An arginine on one helix of the target, a bAvd-like domain-containing protein, faces both charges at once: the starting antibody Fv pairs a glutamate with it and holds an arginine of its own close by. Around it lies a mostly helical, highly charged site. Every structure and binding effect here is a computer prediction, with nothing measured.

Target sequence: MENEIPLFGHWYEFVKWLLDKTEKFPRKARFTFSNRIDNLVLDIMEWIVDARYSKKKKESLRRIDLGISRLRIHLRLCHDKRYLDNKGYEFASKQIIEAGKMVGGWRKQQGW

Starting design: VH: DVQLQESGPSLVKPSQTLSLTCSVTGDSITREFWSWIRKFPGNRLEYMGFVNYDGYTVYNPSLKSRISITRDTSKNQYYLDLNSVTTEDTATYYCANSDFDYWGQGTLVTVSA VL: DIVLTQSPATLSVTPGNSVSLSCRASQSVLGALHWYQQKSHESPRLLIKYERLRASGIPSRFSGSGSGTDFTLSINSVETEDFGMYFCQQLNSWPLTFGGGTKLEIK

H: and L: mark the binder's heavy and light chains, and unprefixed residues belong to the target. Numbering is sequential along each chain. Each variant is built on and compared with the working design, the best so far.

L:Y50 in CDR-L2 lies against E90, S93, K94 and I97, and L:N92 in CDR-L3 hydrogen-bonds to R72. In predicted binding, is L:Y50→R with L:N92→Y an improvement or a regression?

A large regression, with no reliable placement on the target. Arginine may be a poor substitute for a ring beside K94 and I97, but either mutation could be responsible.

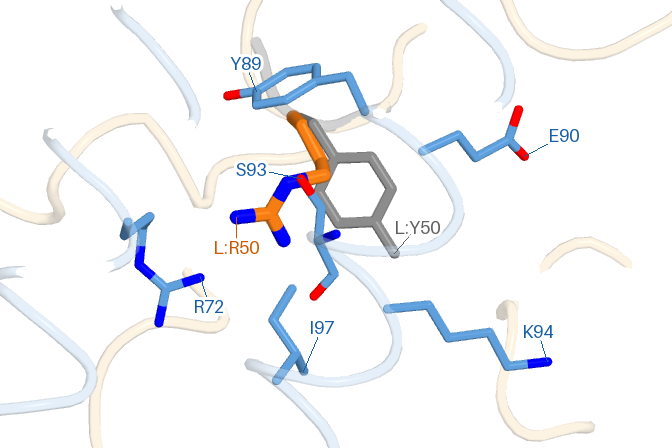
L:Y50→R laid onto the earlier design's pose near E90, K94 and I97, with the old side chain gray, the new one orange and target residues blue. These views use one predicted model apiece and draw its polar contacts as dashes; the text follows the consensus of the predictions, so the two can differ.

H:F33 in CDR-H1 touches E98, K101 and M102. Are H:F33→Y and L:Y50→F, which adds a hydroxyl to that ring and removes one from the ring by K94, predicted to be beneficial, detrimental or neutral?

Detrimental. H:Y33 loses K101, L:F50 loses K94, and L:W94 loses K108. Looser packing against these lysines may contribute, though the mutations cannot be judged separately.

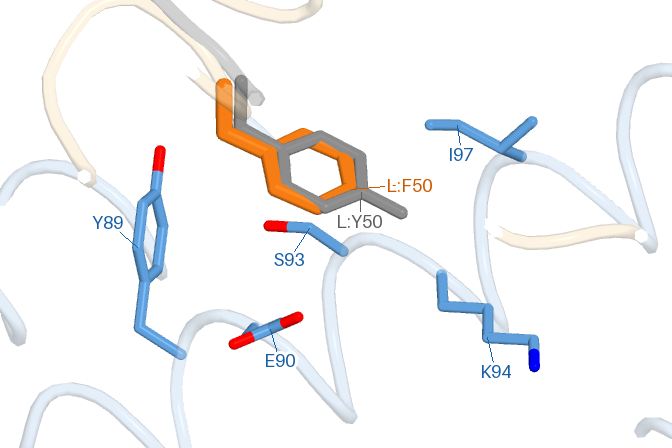
L:Y50→F with E90, S93, K94 and I97.

H:V58 in CDR-H2 rests on G105. Does H:V58→L, together with L:N92→D at the hydrogen bond to R72, help or hurt predicted binding?

It hurts badly, leaving no trustworthy model of the complex. Aspartate should suit an arginine, so suspicion leans toward leucine, which may fit poorly where glycine exposes the helix backbone.

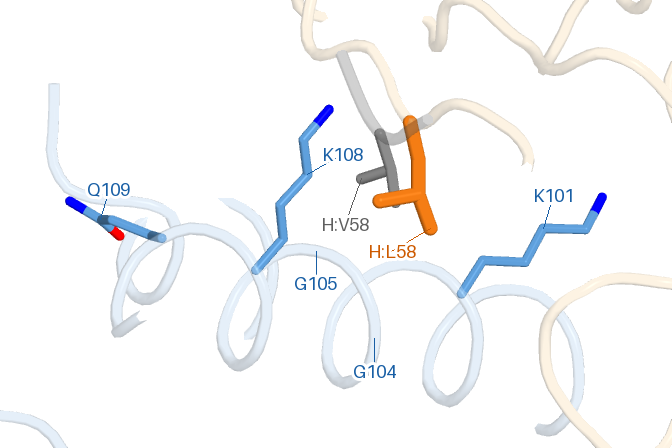
H:V58→L with G104, G105 and K108.

L:L91 in CDR-L3 meets the hydrophobic I97. Is L:L91→Y, again with L:N92→D opposite R72, a predicted improvement or regression?

A regression. L:D92 forms a salt bridge with R72 and L:Y91 still reaches I97, but H:F33 loses K101 and L:L30 loses R72. The larger ring may unsettle its surroundings.

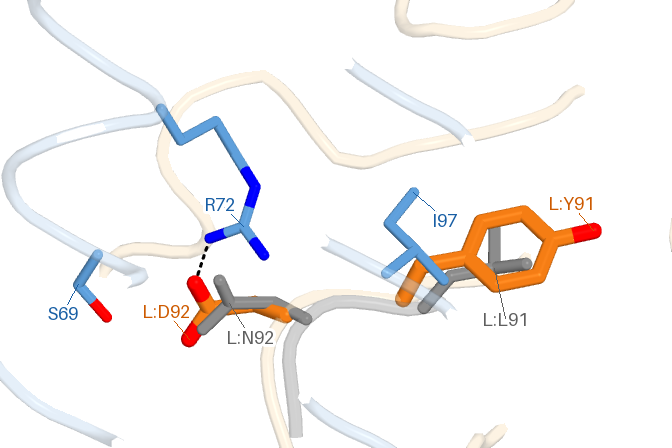
L:N92→D and L:L91→Y with S69, R72 and I97.

H:F50 in CDR-H2 leans on K101. Which word fits the prediction for H:F50→Y with L:N92→L, at the R72 contact: beneficial, detrimental or neutral?

Strongly detrimental, and the binding position becomes uncertain. Leucine's side chain cannot hydrogen-bond to R72, and the added hydroxyl may lack room near K101. Either could explain it.

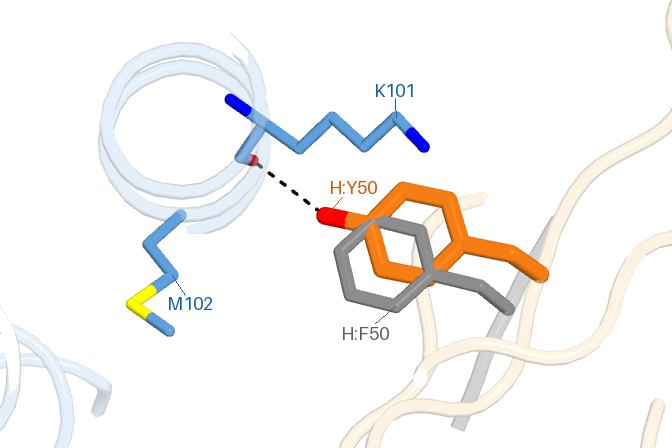
H:F50→Y with K101 and M102.

In CDR-L3, L:L91 contacts I97 and L:L96 contacts K101. Should L:L91→M with L:L96→K help or hurt binding?

The pair is predicted to hurt greatly, and no dependable pose emerges. Placing a lysine beside K101 plausibly causes repulsion, although methionine may share the blame.

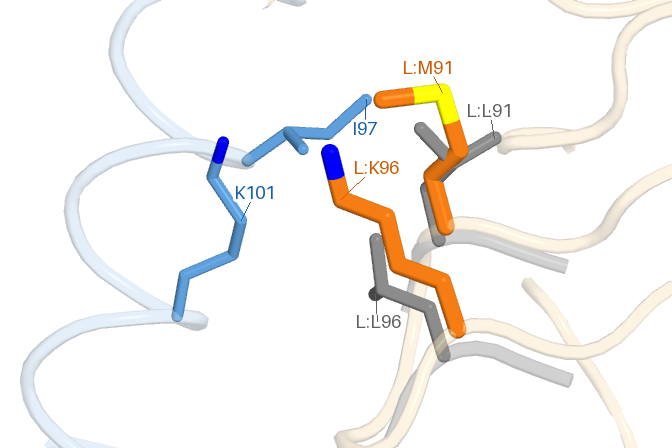
L:L91→M and L:L96→K with I97 and K101.

H:D54 in CDR-H2 only grazes P6, in the target's N-terminal loop, while L:N92 hydrogen-bonds to R72. Does H:D54→N with L:N92→D improve on the working design or fall behind it?

It improves predicted binding and becomes the working design. L:D92 makes a salt bridge with R72, and H:N54 still just brushes P6. Elsewhere H:S98 hydrogen-bonds to K94 and L:K49 settles against E90, though H:E32 nears the like-charged E98. The new ion pair probably helps, as may removing an acid near a loop containing E2 and E4. The earlier setbacks involving L:D92 now look more likely to stem from its companion mutations.

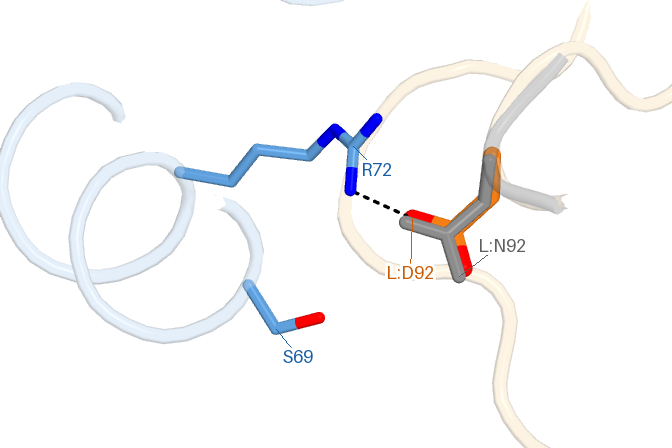
L:N92→D with S69 and R72.

L:L30 in CDR-L1 covers S69, R72 and I73, and L:L53 in CDR-L2 touches E90. Is the computed effect of L:L30→I with L:L53→I beneficial, detrimental or neutral?

Neutral, so the working design stays. L:I30 keeps R72 and I73 but gives up S69, L:I53 keeps E90, and L:D92 nestles against R72. These similar hydrophobic side chains appear to do much the same job.

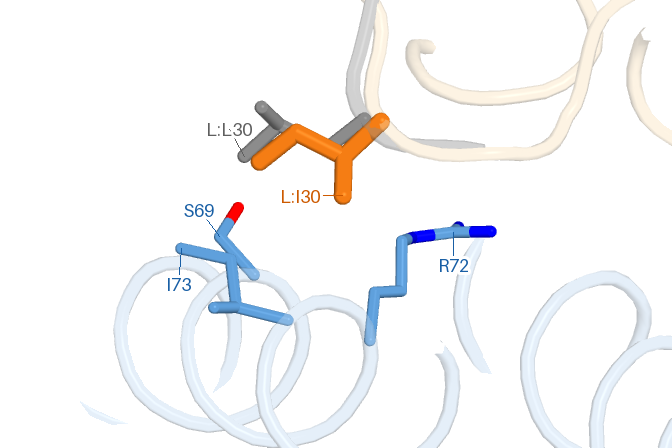
L:L30→I with S69, R72 and I73.

H:V58 sits on G105, and L:Y50 now spans E90, S93 and I97. Do H:V58→H and L:Y50→W help or hurt in the prediction?

They hurt severely, and the model finds no convincing fit. Both add bulk directly against a helix, so crowding at either position is a reasonable guess.

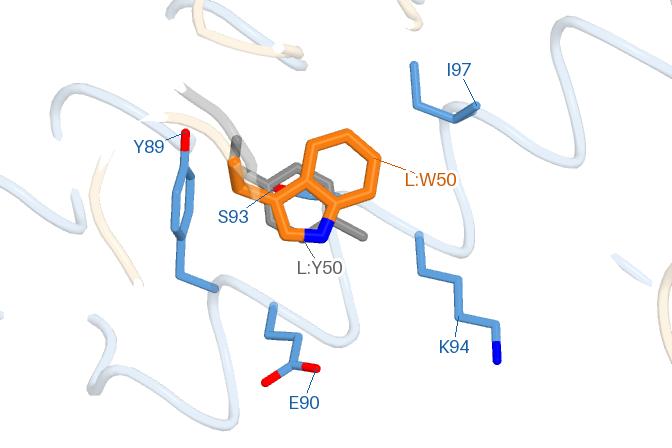
L:Y50→W with E90, S93 and I97.

L:Y50 and L:L91 both bear on I97. Is L:Y50→G with L:L91→M expected to be an improvement or a regression?

A large regression, without a credible pose. Glycine removes the whole ring covering E90, S93 and I97, probably leaving a gap. Methionine also appeared in an earlier poor variant, so it remains suspect.

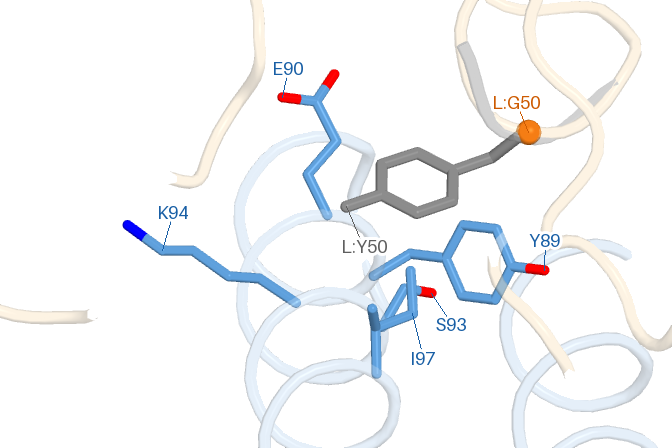
L:Y50→G laid onto the earlier design's pose, with E90, S93 and I97.

H:Y53 in CDR-H2 hydrogen-bonds to the target's H10, and L:L30 lies on S69, R72 and I73. How is H:Y53→S with L:L30→I predicted to turn out: beneficial, detrimental or neutral?

Neutral, and neither mutation is kept. H:S53 holds no lasting contact, L:I30 again lets go of S69, and H:E32 is no longer close to E98. The bond to H10 seems dispensable, unless relief of that repulsion masks its loss.

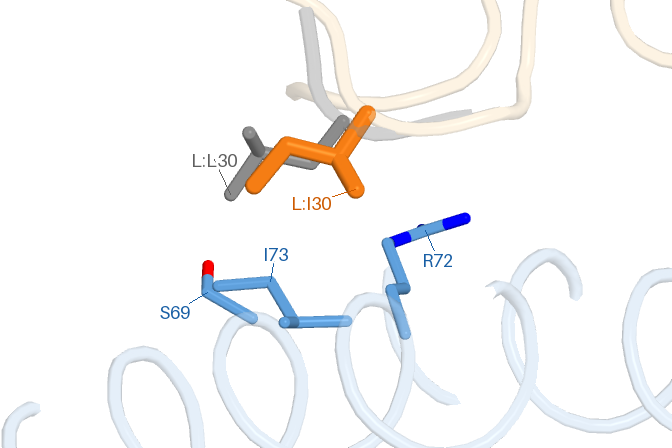
L:L30→I with S69, R72 and I73.

L:G31 in CDR-L1 scarcely reaches R76, the arginine between opposite charges, and H:V58 contacts G105. Does H:V58→I with L:G31→F help or hurt modelled binding?

It helps, and both mutations enter the working design. L:F31 lies against R76, while H:I58 reaches M102 as well as G105. L:W94 gains G105 and H:E32 leaves E98, although H:Y56 loses M102 and H:S98 loses its bond to K94. An aromatic face suits arginine's flat, charged end. Isoleucine keeps valine's branching next to the backbone, which leucine and histidine lack, and that may explain its fit. How the credit divides is unknown.

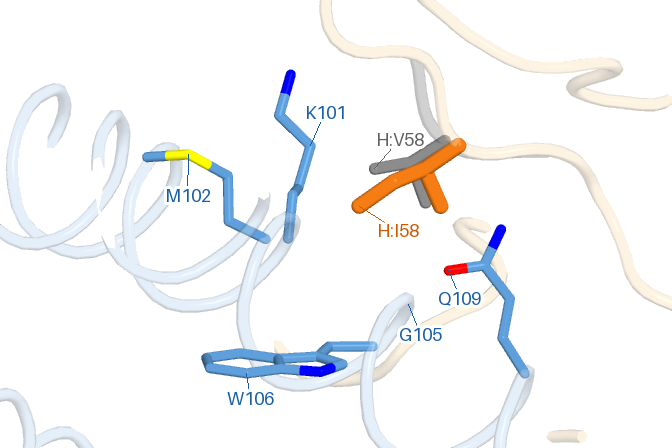
H:V58→I with K101, M102 and G105.

H:D99 in CDR-H3 forms a salt bridge with K94 but sits near the acidic E98, and L:L91 touches I97. Do H:D99→E and L:L91→F make for a predicted improvement or a regression?

A large regression. H:E99 keeps the bridge and escapes E98, L:F91 keeps I97, and H:Y56 picks up E2. However, H:F33 loses K101 and L:Y50 loses a hydrogen bond to the K94 backbone. A ring at L:91 may again be disruptive, but the contacts hardly explain so steep a drop.

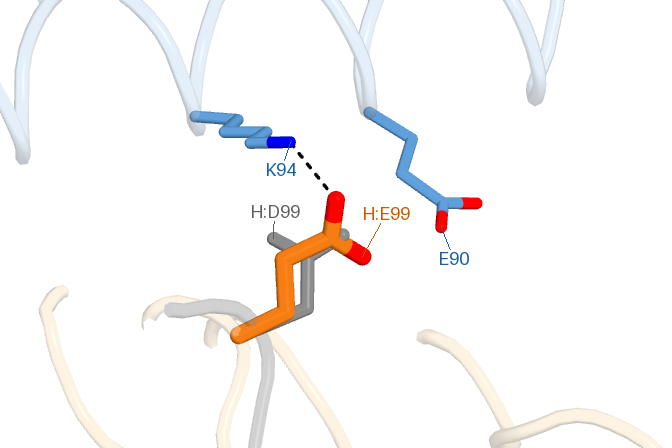
H:D99→E with E90 and K94.

L:R52 in CDR-L2 bridges to D80 and hydrogen-bonds to H79, while lying against the like-charged R76. Is L:R52→T, with L:L91→G at the I97 contact, computed to be beneficial, detrimental or neutral?

Very detrimental, with no well-defined complex. Threonine removes the repulsion but is uncharged and probably too short for the partners, while glycine uncovers I97. Either loss could outweigh the relief.

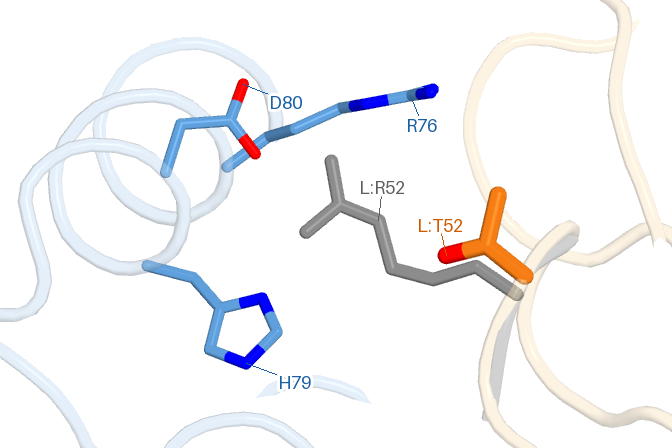
L:R52→T with R76, H79 and D80.

L:L30 now touches S69 and I73, with R72 nearby, and L:L91 still meets I97. Is L:L30→E with L:L91→V expected to help or hurt?

It hurts considerably in the prediction, even though L:E30 keeps those contacts and adds a salt bridge to R72. L:V91 retains I97, but L:K49 and L:Y50 lose their packing against E90. A charge beside I73 may be costly, or L:91 may need leucine's particular shape, since smaller and larger replacements alike appear only in poorer variants.

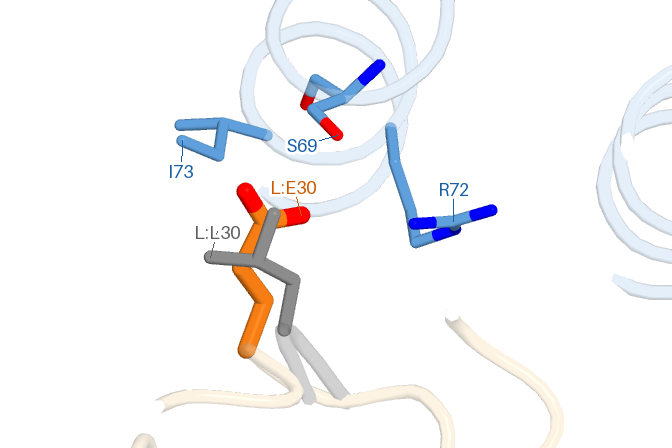
L:L30→E with S69, R72 and I73.

H:N52 in CDR-H2 makes only glancing contact with P6 and M102, and L:L30 rests on S69 and I73. In predicted binding, is H:N52→T with L:L30→I a step forward or back?

A step forward, and it becomes the working design. H:T52 and H:Y53 press against P6, H:N54 hydrogen-bonds to the E4 backbone, and H:Y56 meets E4. L:I30 adds R72. H:F33 loses K101 and L:Y50 its backbone bond, so those losses alone seem unlikely to explain earlier setbacks. Since L:L30→I appeared in neutral variants before, threonine's snugger fit on the N-terminal loop is the likelier cause, though it is never tested alone.

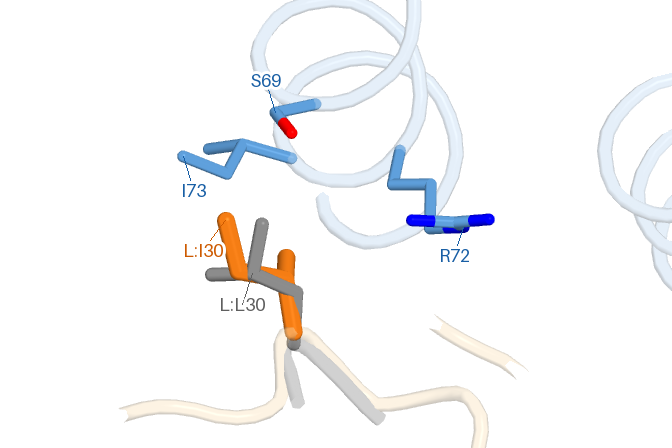
L:L30→I with S69, R72 and I73.

This design is the best overall, with a confidently modelled interface and far better predicted binding than the start. It carries H:N52→T, H:D54→N, H:V58→I, L:L30→I, L:G31→F and L:N92→D.

Final design: VH: DVQLQESGPSLVKPSQTLSLTCSVTGDSITREFWSWIRKFPGNRLEYMGFVTYNGYTIYNPSLKSRISITRDTSKNQYYLDLNSVTTEDTATYYCANSDFDYWGQGTLVTVSA VL: DIVLTQSPATLSVTPGNSVSLSCRASQSVIFALHWYQQKSHESPRLLIKYERLRASGIPSRFSGSGSGTDFTLSINSVETEDFGMYFCQQLDSWPLTFGGGTKLEIK

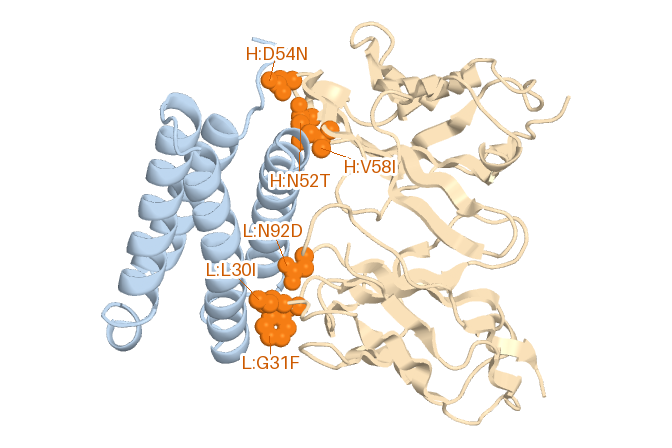
The final complex, target pale blue and binder pale orange, with side chains that differ from the start as orange spheres.

What, then, does this target want? With the caution that every mutation comes paired with another, the predictions favor matched charges along its helices: L:D92 for R72, L:E51 for R76, L:R52 for D80, L:K49 for E90, and the acids H:E32 and H:D99 around K94.

Among these charges they favor well-sized hydrophobic side chains: leucine or isoleucine at L:30 over I73, phenylalanine at L:31 on R76, and L:Y50 and L:L91 around I97. H:F50, L:W94 and L:L96 surround K101, while H:F33 and the branched H:I58 cover M102. On the N-terminal loop they favor compact, uncharged polar residues, H:T52 and H:N54, beside the tyrosines of CDR-H2.

They argue against replacing L:Y50 or L:L91, putting leucine or histidine at H:58, placing a positive charge beside K101, or stripping L:R52 of its partners. A new salt bridge alone does not ensure better predicted binding when the packing around it suffers.